Editing a minibinder against a DUF3828 protein

The target is a DUF3828 domain-containing protein from Gammaproteobacteria: MKIILLFLAALASFTVHAQPPSQTVEQTVRHIYQNYKSDATAPYFGETGERAITSARIQQALILNDNLTLPGNIGWLDYDPVCDCQDFGDLVLESVAITQTDADHADAAVRFRIFQDDKEKTSQTLKMVAENGRWVIDDIVSNLAASYKRLIARMKKRWPL

The starting binder has 63 residues: SDEERRRRREILLRMAGEVFAMIKAVKARVIRNNVYLDDNDPDVKLWYRLVRIFLSLLDLAEQ

The site combines three parts of the target: an N-terminal helix carrying I3, I4, L6 and F7, a stretch from L64 to N73 that runs from helix into loop, and a C-terminal helix and tail from Y148 to L161. Much of this surface is hydrophobic. The binder meets it with two helices and the loop between them.

All structures and binding effects here are computed, so experiments might tell a different story. Each mutant is built on and compared with the reference, meaning the best design so far.

The first mutant is W47L, and predicted binding is weaker. In the starting design, W47 on the binder's second helix lies against target L68, T69 and L70 and hydrogen bonds to the backbone of N67. With leucine, the binder cannot be placed reliably. The smaller side chain probably covers too little of this stretch.

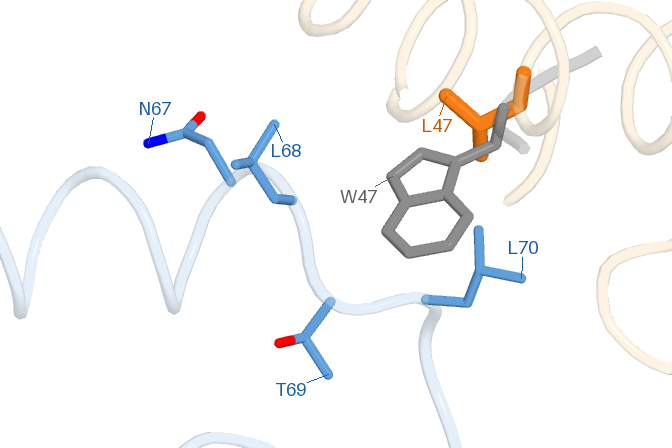
W47L beside target N67, L68, T69 and L70, with the old side chain in gray, the new one in orange and target residues in blue. Throughout, dashed lines are the polar contacts of just the one model drawn; the text goes by what most predictions agree on, which may be fewer bonds.

With L55F/S56Q, also on the second helix, computed binding goes up. Binder L55 touches target I152 and K156, and phenylalanine keeps both while reaching L68 and M155. Q56 rests against target L161, which serine only grazes. Some contacts go, including the hydrogen bond from binder W47. A ring spanning two hydrophobic parts of the target is a plausible benefit, though either edit could contribute. L55F/S56Q becomes the reference.

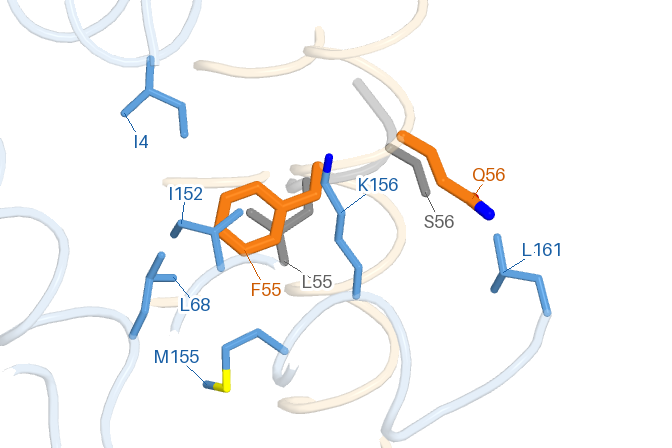
L55F/S56Q with target I4, L68, I152, M155, K156 and L161.

Y48T/E62D weakens predicted binding. Binder Y48 lies against target L70, R158 and W159 and hydrogen bonds to N73, whereas threonine keeps only W159. Near the binder's C-terminus, shortening E62 to aspartate loses the contact with target I3. Both edits give up reach, and their effects cannot be separated.

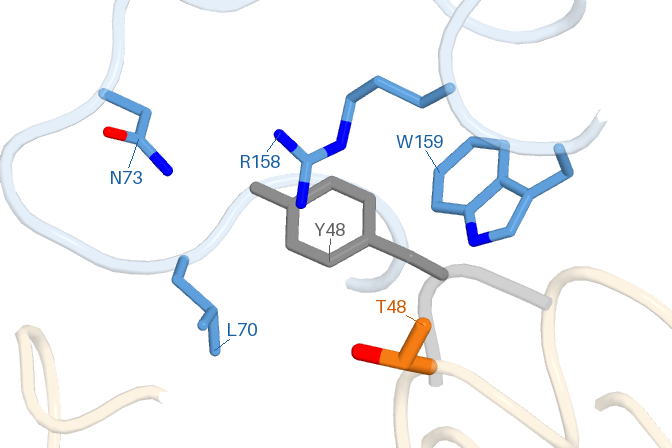
Y48T with target L70, N73, R158 and W159.

R52G leaves computed binding about the same. Binder R52 hydrogen bonds to the backbone of target K156 and W159 and lies along the tail from W159 to L161, which glycine hardly touches. The arginine seems to add little overall, perhaps because pinning down a long, flexible side chain costs about what it gains. The reference keeps R52.

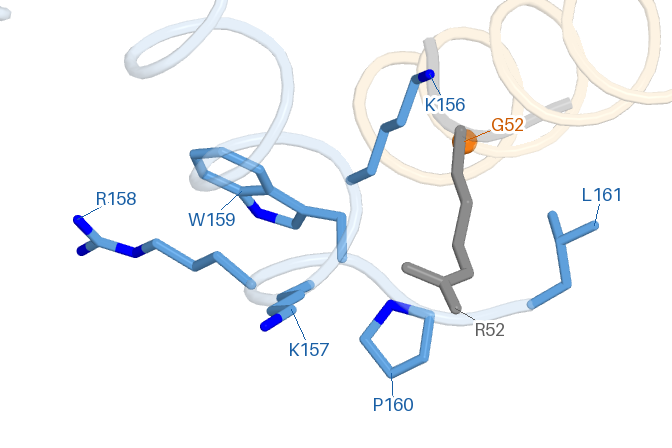
R52G beside the target segment from K156 to L161.

Predicted binding is weaker for R9Y, on the binder's first helix. In the reference, R9 only brushes target I3 and L6, and tyrosine finds no lasting contact. The binder shifts, with its loop residue L37 meeting target L70 and P71 while its Y36 leaves P71. These contacts do not clearly explain the loss.

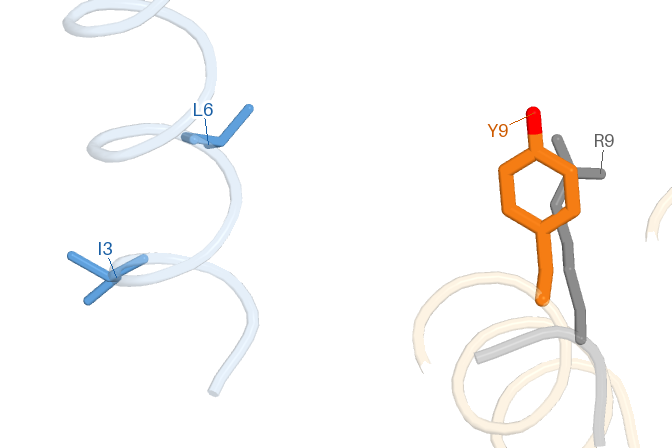
R9Y near target I3 and L6.

For D39E/Y48R, computed binding goes down sharply. In the reference, D39 in the binder's loop forms a salt bridge with target R158, which Y48 also touches. The mutant has no reliable bound arrangement. Arginine at 48 removes the ring and could bring a positive charge close to R158, but the longer acid at 39 may share the blame.

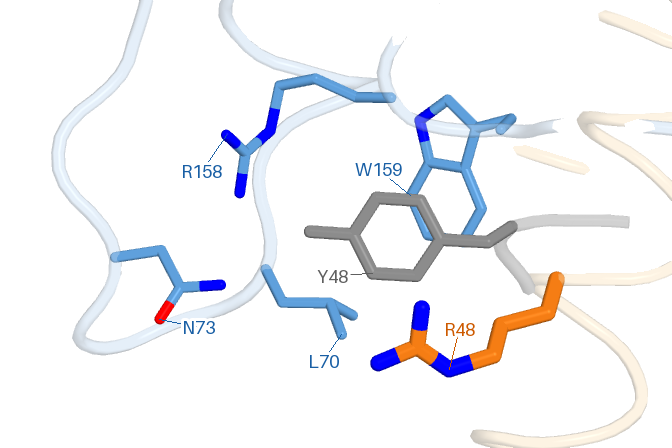
Y48R with target L70, N73, R158 and W159.

W47L/L58F makes predicted binding much weaker. Binder W47 covers target L68 to L70 in the reference, and L58 sits against I3 and I4. Once again, a design with leucine at 47 cannot be placed with confidence. Phenylalanine may crowd the target's N-terminal helix, but W47L is harmful even alone, so this says little about position 58.

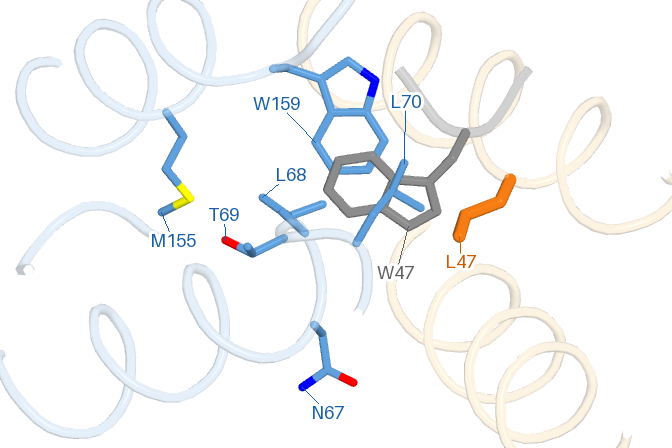
W47L with target N67 to L70, M155 and W159.

Next is R9M/F54K, where computed binding falls a long way. Binder R9 is at the fringe of the interface, while F54 on the second helix nestles against target F7 and L64. No dependable complex emerges for the mutant. Putting a charge into that greasy patch is the likelier cause, although the methionine is not tested separately.

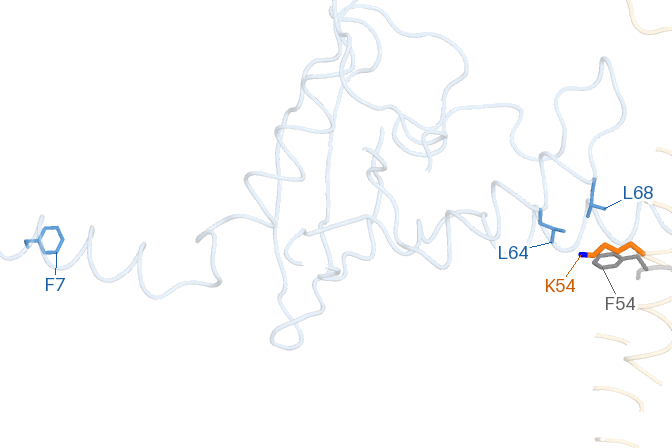
F54K with target F7, L64 and L68.

Y48F/R49I also has much weaker predicted binding. Phenylalanine at binder position 48 still touches target R158 and W159, but loses L70 and, lacking a hydroxyl, the hydrogen bond to N73. Binder R49 only skims target L161, and isoleucine makes no stable contact. The tyrosine hydroxyl may therefore matter, though a cost from R49I cannot be excluded.

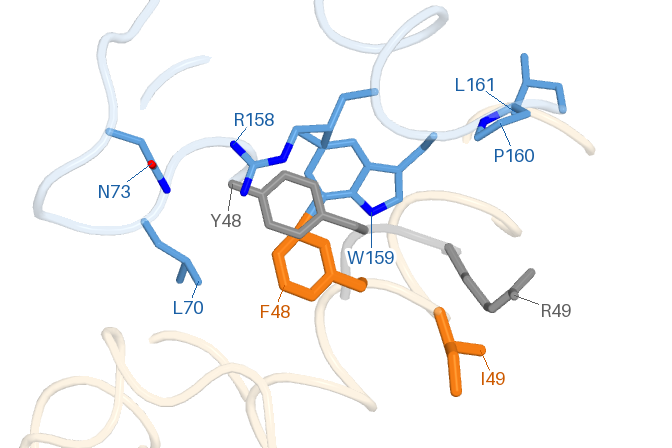
Y48F/R49I with target L70, N73 and R158 to L161.

With G17A/W47F/F55Y, computed binding goes up substantially. Binder Y55 keeps target L68, I152 and M155, trading K156 for Y148. F47 covers target L68, T69 and L70 just as tryptophan does, suggesting that a smaller ring is enough. A17 on the first helix has no steady target contact in this model, but alanine generally stabilizes a helix better than glycine. Binder V44 also gains target L70. No single edit can take the credit, and all three enter the new reference.

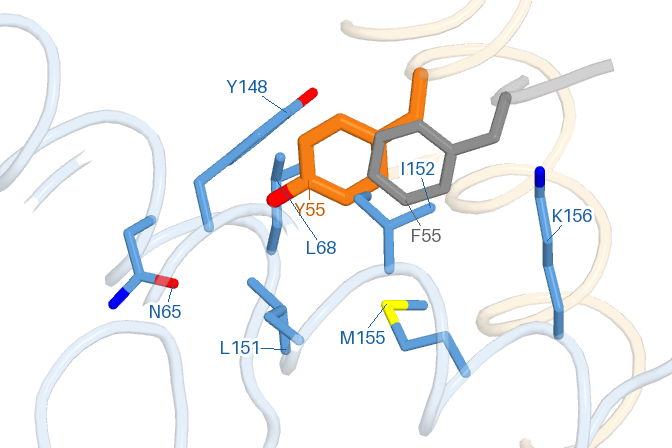
F55Y with target L68, Y148, I152, M155 and nearby residues.

R52V makes predicted binding stronger. Valine keeps the arginine's contacts with target M155, K156 and L161 while giving up W159 and the hydrogen bond to its backbone. The neighboring binder residue, I53, now reaches L161. Together with the earlier neutral result for glycine, this suggests that the hydrogen bond is dispensable and compact hydrophobic packing is useful here. Removing a positive charge near K156 may help too. R52V is carried forward.

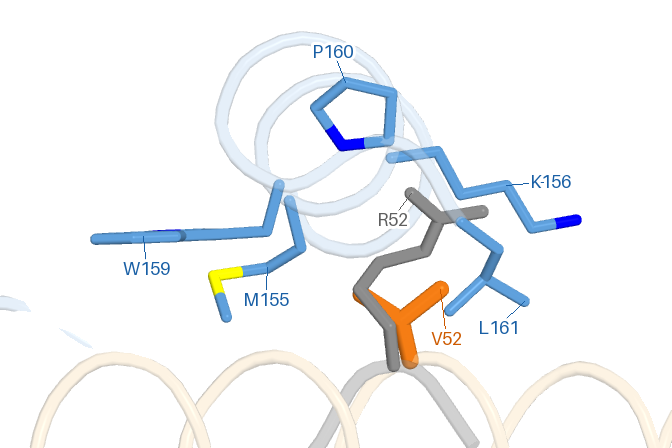
R52V with target M155, K156, W159, P160 and L161.

Computed binding drops steeply with I23Y/I31N/Y48N. In the reference, I23 and I31 on the binder's first helix touch target L68 and P71 respectively, and Y48 touches L70, M155 and W159 while bonding to N73. The mutant cannot be positioned reliably. One hydrophobic side chain grows bulkier and two others become small and polar, so any of the three could be responsible.

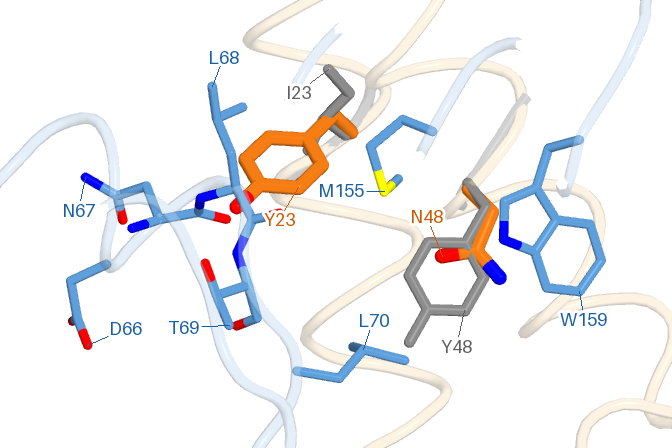
Y48N and I23Y, with the mutant laid onto the earlier design's pose, beside target D66 to L70, M155 and W159.

Predicted binding is far weaker for K27Q. K27, on the binder's first helix, hydrogen bonds to the backbone of target D66 and T69. Glutamine keeps T69 but switches from D66 to N67, and binder V44 and F47 lose their contacts with target L70 and T69 respectively. The target's helix ends here, and backbone carbonyls at the end of a helix welcome a positive charge. That may be why neutral hydrogen bonds are a poor substitute.

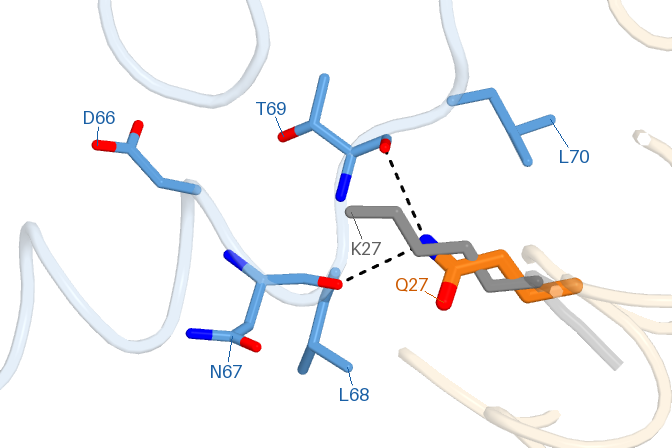
K27Q beside the target stretch from D66 to L70.

Y48V sends computed binding down by a wide margin. Valine still touches target M155 and W159 but reaches neither L70 nor N73, and new contacts from binder K27, V51 and Y55 do not compensate. This edit isolates position 48. Tyrosine appears to work by linking the target's loop to its C-terminal region, a reading consistent with the losses in mutants carrying threonine, arginine, phenylalanine or asparagine there.

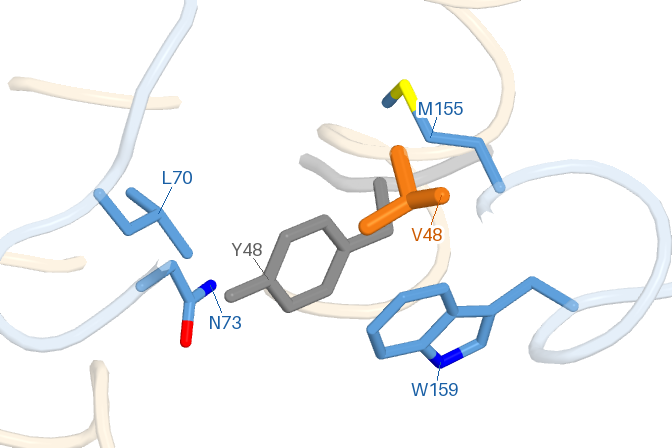
Y48V with target L70, N73, M155 and W159.

K45L leaves predicted binding essentially unchanged. Lysine and leucine at this second-helix position both rest against target W159, and binder K27 gains a contact with target L70. The tryptophan probably just needs some hydrocarbon beside it, which either side chain supplies. K45 stays.

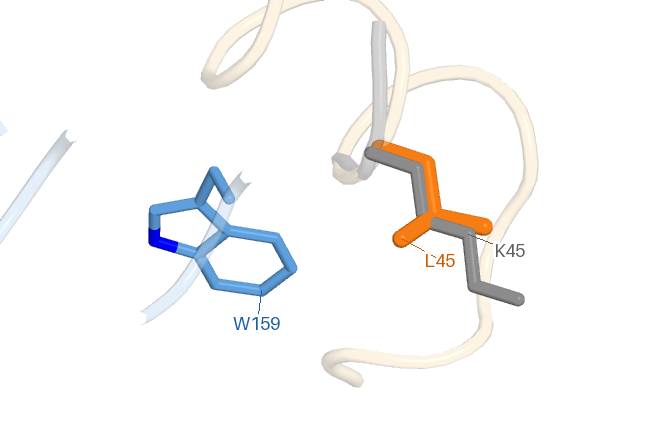
K45L beside target W159.

With D39E/F47Y/Y55L, computed binding goes down heavily. Binder E39 keeps the salt bridge to target R158 but loses W159. Y47 gains hydrogen bonds to the target backbone from N67 to T69, while no longer packing against T69. Leucine at 55 holds only target I152, giving up I4, L68 and Y148. That loss is a likely contributor, since both improvements involving position 55 place a ring there, but the three edits are not separated.

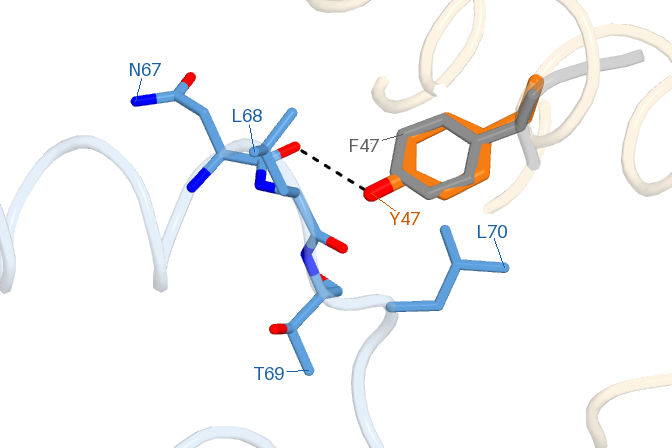
F47Y with target N67, L68, T69 and L70.

The best design overall is the reference reached with R52V. It carries G17A/W47F/R52V/L55Y/S56Q relative to the start, with much stronger predicted binding and a confidently modelled interface.

Its sequence is: SDEERRRRREILLRMAAEVFAMIKAVKARVIRNNVYLDDNDPDVKLFYRLVVIFYQLLDLAEQ

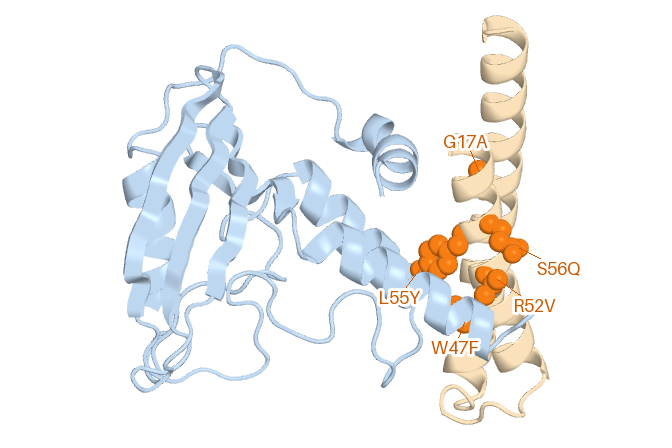
The final complex, with the target in pale blue, the binder in pale orange and side chains that differ from the start as orange spheres.

Against this target, the predictions favor an aromatic face on the binder's second helix. Position 47 takes a ring over target L68 to L70, with phenylalanine in the best design. Position 48 calls for tyrosine, reaching target L70, M155 and W159 and hydrogen bonding to N73. F54 covers target F7, L64 and L68, and Y55 spans I4, L68, Y148 and I152. The evidence for 54 and 55 comes from combined edits, so it is less direct.

Around that face, the predictions favor lysine at binder position 27 for the backbone of target D66 and T69, and a compact valine at 52 against M155, K156 and L161. Binder F20, I23 and I31 add hydrophobic cover along target L64 to P71, and D39 pairs with target R158, though none is tested alone. Position 45 accepts lysine or leucine.

The models argue against leucine at 47, replacing Y48 or neutralizing K27, and against tyrosine at 9 for less clear reasons. More tentatively, they disfavor a charge at 54 and a return to leucine at 55. Extra hydrogen bonds are a poor guide by themselves, since predicted binding can rise as one is lost and fall as others are gained.